# Mutating a nanobody against a Pseudohongiella DUF4440 protein

A methionine on a helix near the target's N-terminus sat in the middle of this site, ringed by aromatic side chains from the starting nanobody. The target was a DUF4440 domain-containing protein from Pseudohongiella, possibly just one domain of it. Every structure here, and every gain, loss or tie, was computed rather than measured.

Target sequence: MFESVVMLEIELHDPSVRRNIARLEELLHDDFIEIGRSGAIYDKQQVMSLLMSAAPVDVVSQDYVEHLAGDDLMLITYRSAHVDSEGVLTNFARRSSLWQQSGSGWRLRFHQGTPTDAFDKNKT

Starting nanobody: EVQLVESGGGQVETGGSLRLSCQASGSISSIKYEAWFRQRPGKEREFVATIHVSTGYTTYGSSVKGRFTISRDNAKSTVYLQMNSLKPEDTAVYYCYAYRIGSYSWGQGTQVTVSS

This is the structural model for those sequences.
């Protein structure tokens, strides 16, 4: 059964998942590296600590593109923003994630966010 | 266990519209996201759209943005994909997907064929 890395990426945006240490352990590769919007580099334990301690934020994401990068590697790119209490979008970024498949499923190996110009949220 | 059954596929002319439906049954109370994927001939399965069950937030793949709309009838546990301005490259098997934390389910798929 095909497991979707896009849906796993969206899961990591969910505040209840970000406070779930067992689920984060399952979703993040042991060698995970993130480069933040500031240029700072974080490893898996640093990212997990930040997520566990941060105030919850609502994340919206759109414009996903999947690229099969190798036998066990999927690259995805997308745009994201934070939604504040008034529904205003902030923290606009283009994001890239590399997911690596292992014996227990897909794990996030690398993530990078780059600041970008504002865009409108998709509507239903 | 969650079972998903798609319907609404068929043949349509370029520029036409179709609406796909996906009925969920079984242990449905914990579903957080529902989504549509598609598999074009000879290609890998690709993301089309998703909807967050409790908030109604939606996300679309870039190839369908502005043409397709995902929606959900919570009372019927049914998710829809309204497909407008269809193109031959939208020809694919369309799959329904349901996500719960740590678990997921796929439907068996419904064929959509867009003719020139």
């Amino acid at each position: 059964m095909f497991e979707s890395v896009v849906m796993l990426e969206i899961e990591l945006h969910d505040p209840s998942v970000r406070r779930n240490i067992a689920r984060l352990e399952e979703l993040l590769h042991d060698d995970f590296i993130e480069i933040g919007r500031s240029g700072a580099i974080y490893d898996k334990q640093q990212v997990m600590s930040l997520l566990m301690s941060a105030a919850p934020v609502d994340v919206v994401s759109q414009d996903y593109v999947e690229h099969l990068a190798g036998d066990d590697l999927m690259l995805i790119t997308y745009r994201s923003a934070h939604v504040d209490s008034e529904g205003v979008l902030t923290n606009f970024a283009r994001r890239s994630s590399l997911w690596q498949q292992s014996g227990s499923g897909w794990r996030l190996r690398f993530h990078q966010g780059t600041p970008t110009d504002a865009f409108d949220k998709n509507k239903t | 266990e969650v079972q998903l059954v798609e319907s609404g596929g068929g043949q349509v002319e370029t520029g036409g519209s179709l609406r796909l439906s996906c009925q969920a049954s079984g242990s449905i109370s914990s579903i957080k996201y529902e989504a549509w994927f598609r598999q074009r001939p000879g290609k890998e399965r690709e993301f089309v759209a998703t909807i967050h069950v409790s908030t109604g937030y939606t996300t679309y793949g870039s190839s369908v943005k502005g043409r397709f709309t995902i929606s959900r009838d919570n009372a019927k546990s049914t998710v829809y994909l309204q497909m407008n301005s269809l193109k031959p490259e939208d020809t694919a098997v369309y799959y329904c997907y349901a996500y719960r934390i740590g678990s997921y389910s796929w439907g068996q798929g419904t064929q959509v064929t867009v003719s020139s």

Residues are numbered sequentially along each chain, without an antibody numbering scheme. Each variant added one mutation to the baseline, meaning the best design up to that point.

## Y104F

For the Y104F variant, predicted binding was on par with the baseline's. Y104, in CDR3, lay against target M1 and E3, and phenylalanine kept both contacts. The hydroxyl apparently contributed little, and the baseline stayed as it was.

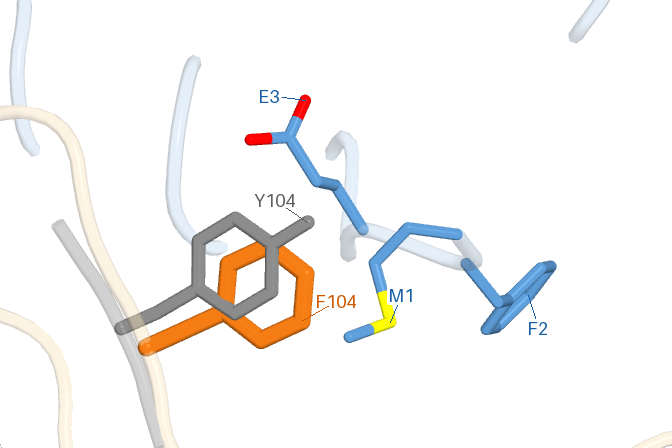
Y104F beside target M1, F2 and E3, with the old side chain in gray, the new one in orange and target residues in blue. In every panel, a dashed line is a polar contact in that particular model; only those that persist from model to model count as bonds in the text.

## G102N

Modelled binding under G102N was impaired. This CDR3 glycine only grazed target E11 and R23, and with asparagine the nanobody could not be placed reliably. The loop may have needed glycine's backbone freedom or lacked room for a side chain.

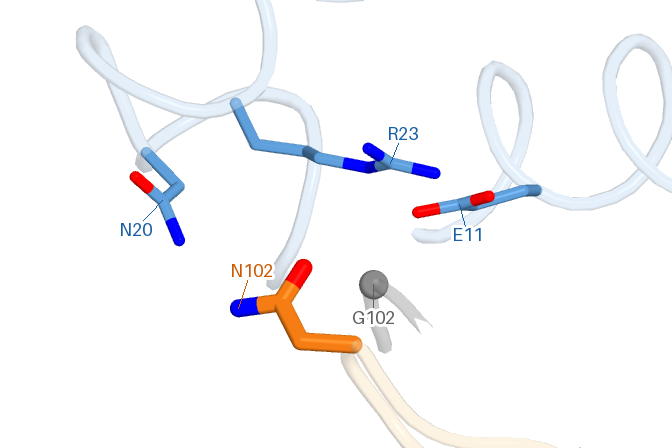
G102N with target E11, N20 and R23.

## T50R

Predicted affinity after T50R stood far below the baseline's. T50, in CDR2, rested on target M7, the central methionine, whereas the arginine variant had no dependable binding geometry. A long, charged side chain probably fitted badly where a small one had met a hydrophobic surface.

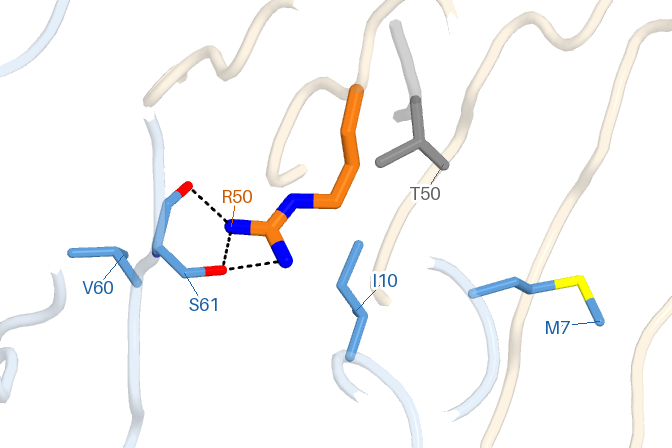
T50R with target M7, I10, V60 and S61.

## Y33K

With Y33K, binding was expected to be weaker. The CDR1 tyrosine covered target M7 and I10, and lysine left the complex uncertain. Target E11 and D14 offered negative charge nearby, but that seemingly could not make up for losing the ring.

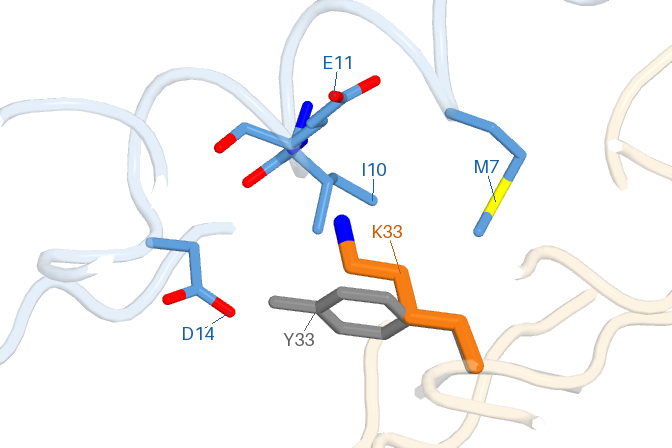
Y33K, laid onto the earlier design's pose, with target M7, I10, E11 and D14.

## Y33E

Computed binding also suffered under Y33E. The tyrosine's packing against target M7 and I10 again gave way to an unsettled model. With both charges faring worse, the likely common cause was the loss of a broad ring over hydrophobic side chains.

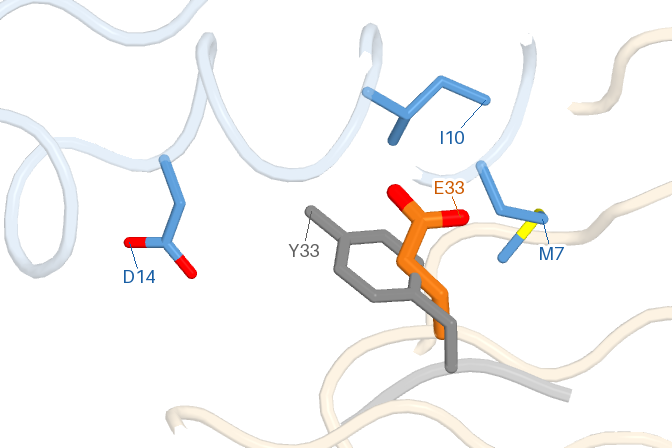
Y33E with target M7, I10 and D14.

## Y57Q

Predicted affinity after Y57Q rose above the baseline's. The CDR2 tyrosine had leaned on target V60. Glutamine kept that contact and added a hydrogen bond to the backbone of target V59, so its flexible amide plausibly suited this strand better.

The surroundings shifted too. Binder S62 gained contact with target D63, while binder T58 left target T124 and binder T59 stopped packing against target S61 and Q62. Y57Q was carried forward.

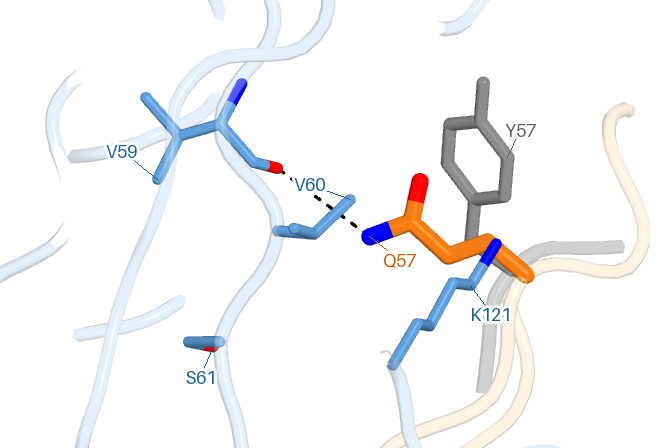
Y57Q with target V59, V60, S61 and K121.

## Y33L

For the Y33L variant, modelled binding was much weaker than the baseline's. Where tyrosine had spanned target M7 and I10, leucine gave no trustworthy complex. Hydrophobicity alone therefore seemed insufficient, and the reach or flat face of an aromatic ring probably mattered.

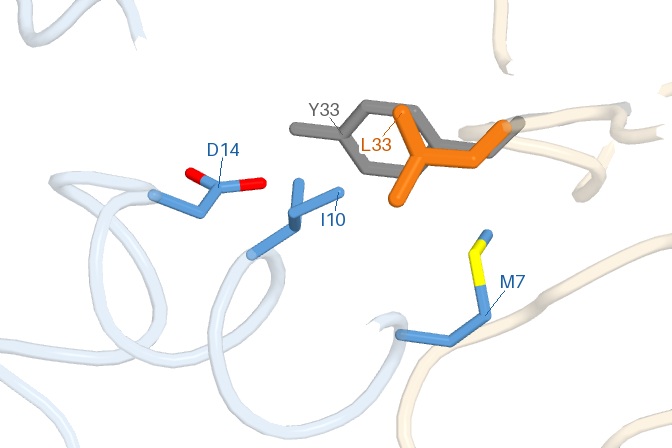
Y33L with target M7, I10 and D14.

## Y104K

Predicted binding under Y104K was severely impaired. In this baseline Y104 lay against target E3, so lysine might have formed a salt bridge, but no convincing arrangement emerged. Given the earlier tolerance of phenylalanine, the ring looked more useful than a complementary charge.

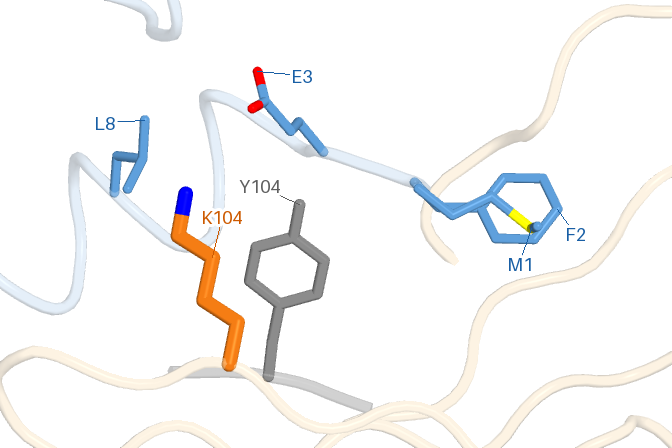
Y104K with target M1, F2, E3 and L8.

## Y104F on the Q57 background

Computed affinity after Y104F stood level with that of the updated baseline. Tyrosine touched target E3, while phenylalanine reached M1 and F2 as well. The wider contact brought no clear benefit, suggesting that either ring would serve, and Y104 stayed.

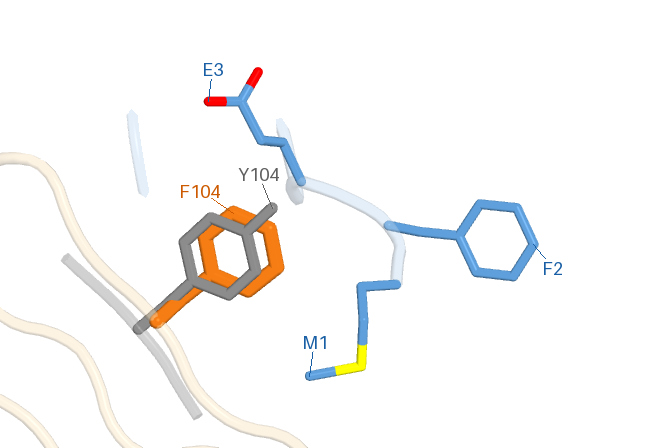
Y104F with target M1, F2 and E3.

## I101P

With I101P, binding was expected to be far weaker. The CDR3 isoleucine nestled against target E11, V17 and R23, and the proline variant could not be positioned with confidence. Proline shortens the side chain's reach, removes a backbone NH and constrains the loop, any of which could have been responsible.

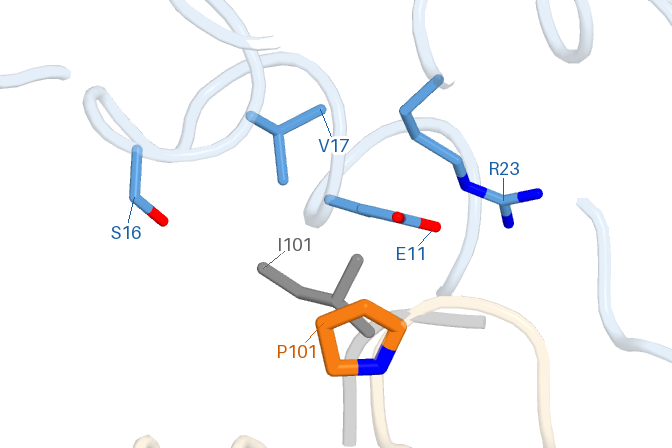
I101P with target E11, S16, V17 and R23.

## Y97K

Modelled binding under Y97K was reduced. Y97, at the base of CDR3, sat against target M7, while lysine made no lasting contact with the target.

Elsewhere, binder Y33 and H52 gained hydrogen bonds to target D14, and binder E44 met target F2. Binder K32 lost its salt bridge to target D14, and binder F47 lost both its packing on target Y64 and its backbone hydrogen bond to target E66. The new contacts apparently did not offset these losses and the missing ring beside the methionine.

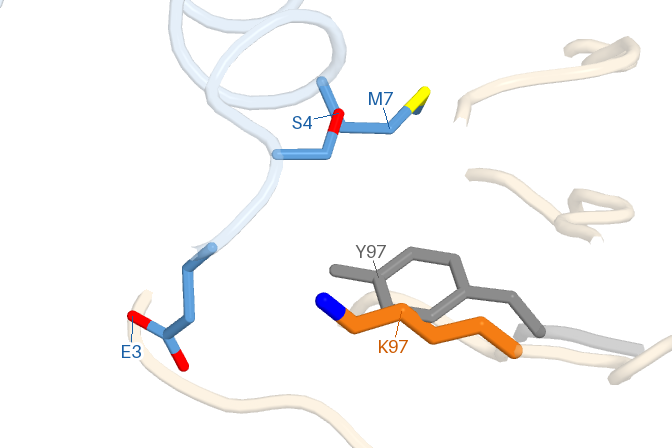
Y97K with target E3, S4 and M7.

## I28T

Predicted affinity after I28T was about equal to the baseline's. Neither residue at this CDR1 position engaged the target consistently, which probably explains the tie. The mutation was not kept.

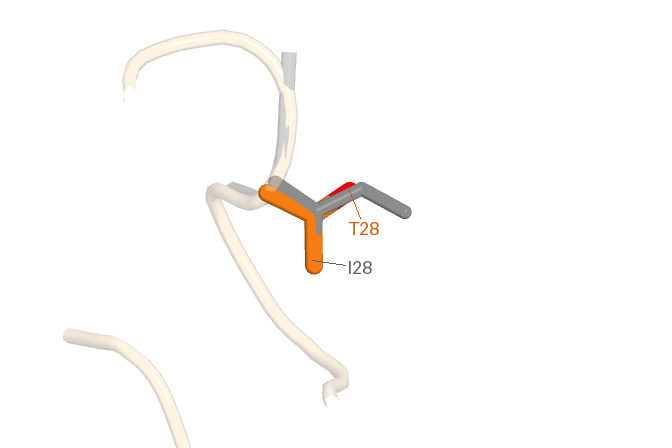
I28T, with no target residue close enough to be drawn.

## T59I

For the T59I variant, predicted binding was stronger than the baseline's. The CDR2 threonine had hydrogen-bonded to the backbone of target S61 and touched target Y64. Isoleucine gave up the hydrogen bond but bridged target I10 and Y64, and binder R45 picked up a contact with target M1.

Isoleucine keeps threonine's branched shape while adding nonpolar bulk, and filling the space between helix and strand was presumably worth more than the polar bond. T59I joined Y57Q in the baseline.

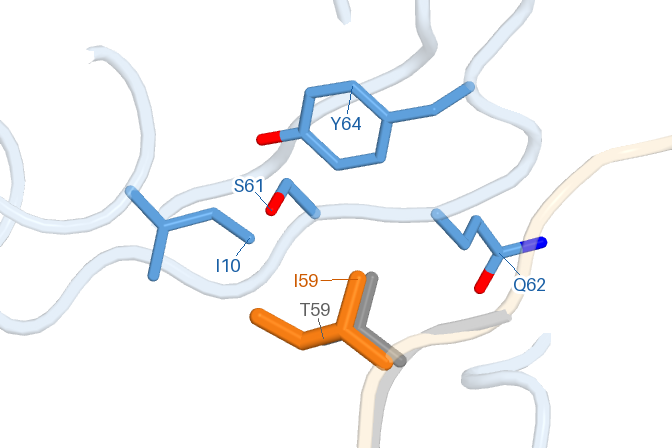
T59I with target I10, S61, Q62 and Y64.

## K32R

Computed binding under K32R was preserved. By this stage the CDR1 lysine only brushed target S16. Arginine formed a salt bridge with target D14 and a hydrogen bond to S16, yet earned no place in the baseline. Such bonds may gain little at the rim of an interface, where water competes for them.

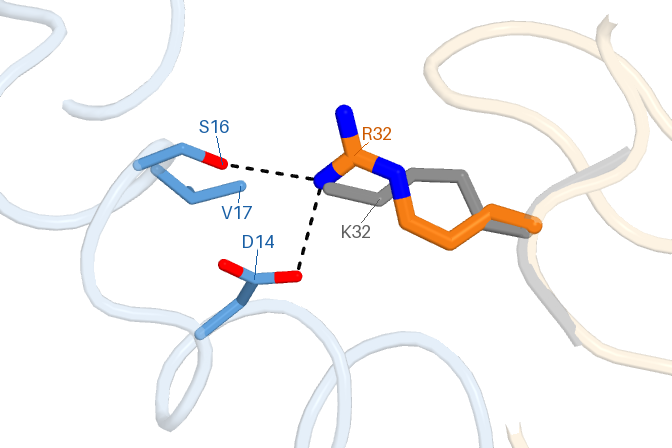
K32R with target D14, S16 and V17.

## I59D

Predicted affinity after I59D fell far below the baseline's. Isoleucine's contacts with target I10 and Y64 gave way to a poorly defined complex. Neutral threonine had been workable here, so the likely problem was burying a carboxylate against nonpolar side chains, perhaps worsened by nearby target D63.

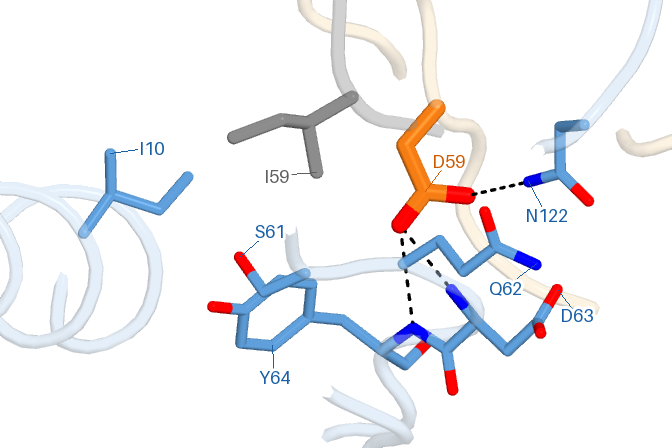
I59D with target I10, S61, Q62, D63, Y64 and N122.

## K32T

With K32T, expected binding matched the baseline's. Lysine's faint touch on target S16 disappeared, and threonine found no stable partner. Since neither adding bonds nor removing the charge mattered much, this position appeared to carry little of the interface. K32 remained.

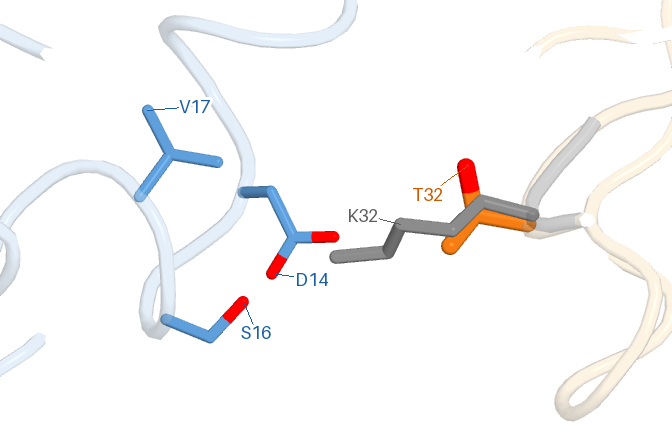
K32T with target D14, S16 and V17.

## Y33W

Modelled binding under Y33W was improved. Tryptophan met the same target residues as tyrosine, M7 and I10, so no new partner explained the gain. Its larger ring may have covered them more fully, which would fit the losses with lysine, glutamate and leucine. Y33W went into the baseline.

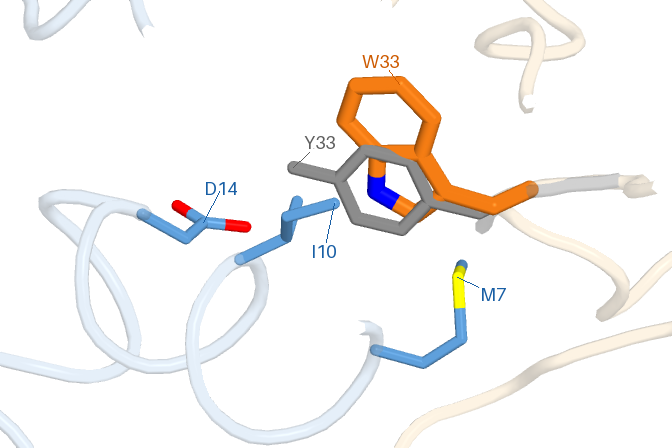
Y33W with target M7, I10 and D14.

## Y99H

Predicted affinity after Y99H stood above the baseline's. The CDR3 tyrosine had contacted target M7, L8 and E11 and hydrogen-bonded to E11. Histidine kept the M7 contact and the hydrogen bond but shed the other packing. A smaller ring may have fitted more comfortably, though the contacts alone did not explain the improvement. Y99H was kept.

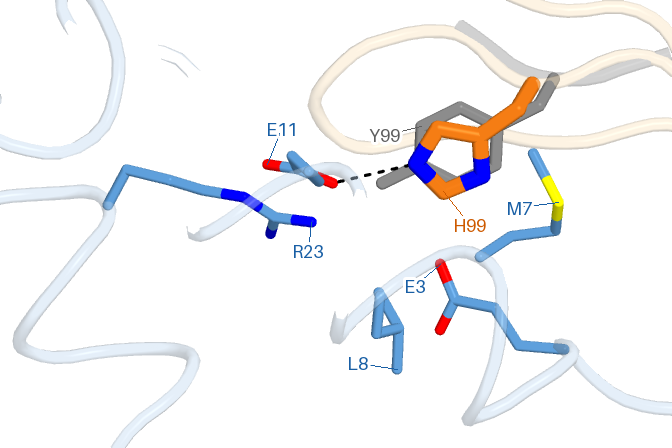
Y99H with target E3, M7, L8, E11 and R23.

## The resulting design

The best design combined Y33W, Y57Q, T59I and Y99H. It was predicted to bind far better than the starting nanobody, with a confidently modelled interface.

Final nanobody: EVQLVESGGGQVETGGSLRLSCQASGSISSIKWEAWFRQRPGKEREFVATIHVSTGQTIYGSSVKGRFTISRDNAKSTVYLQMNSLKPEDTAVYYCYAHRIGSYSWGQGTQVTVSS

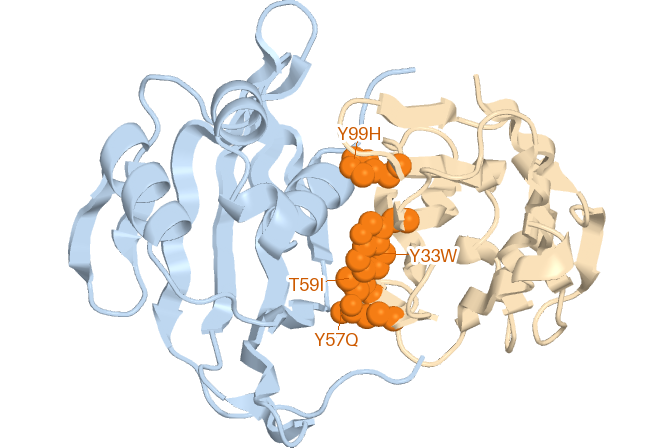
The whole final complex, with the target in pale blue, the binder in pale orange and side chains that differ from the start as orange spheres.

## What this target wants from a binder

The predictions favored nonpolar cover for target M7 and I10. Binder W33, F37, T50, Y97 and H99 surrounded the methionine, while W33 and I59 shared the isoleucine. That argued for a large aromatic at binder position 33, tyrosine at 97, a compact residue at 50 and a branched hydrophobe at 59, where it also met target Y64.

Around that core, the models preferred histidine at binder position 99 to hydrogen-bond with target E11, and either tyrosine or phenylalanine at 104 against the target's N-terminus. Binder I101 and G102 were best left alone on the evidence available. Glutamine was favored at 57, although its contacts were no longer evident in the final complex.

The framework contributed as well, though it was never mutated. Binder F47, Y60 and S62 made backbone hydrogen bonds with target E66, D63 and Y64, respectively. Binder K65 formed a salt bridge with target D63, and binder W106 lay against target M1.

The main thing to avoid, by these predictions, was charge in place of a packing residue, as tried at binder positions 33, 50, 59, 97 and 104, even with an opposite charge nearby. Leucine at 33, proline at 101 and asparagine at 102 were also disfavored, while the substitutions at 28 and 32 made little difference.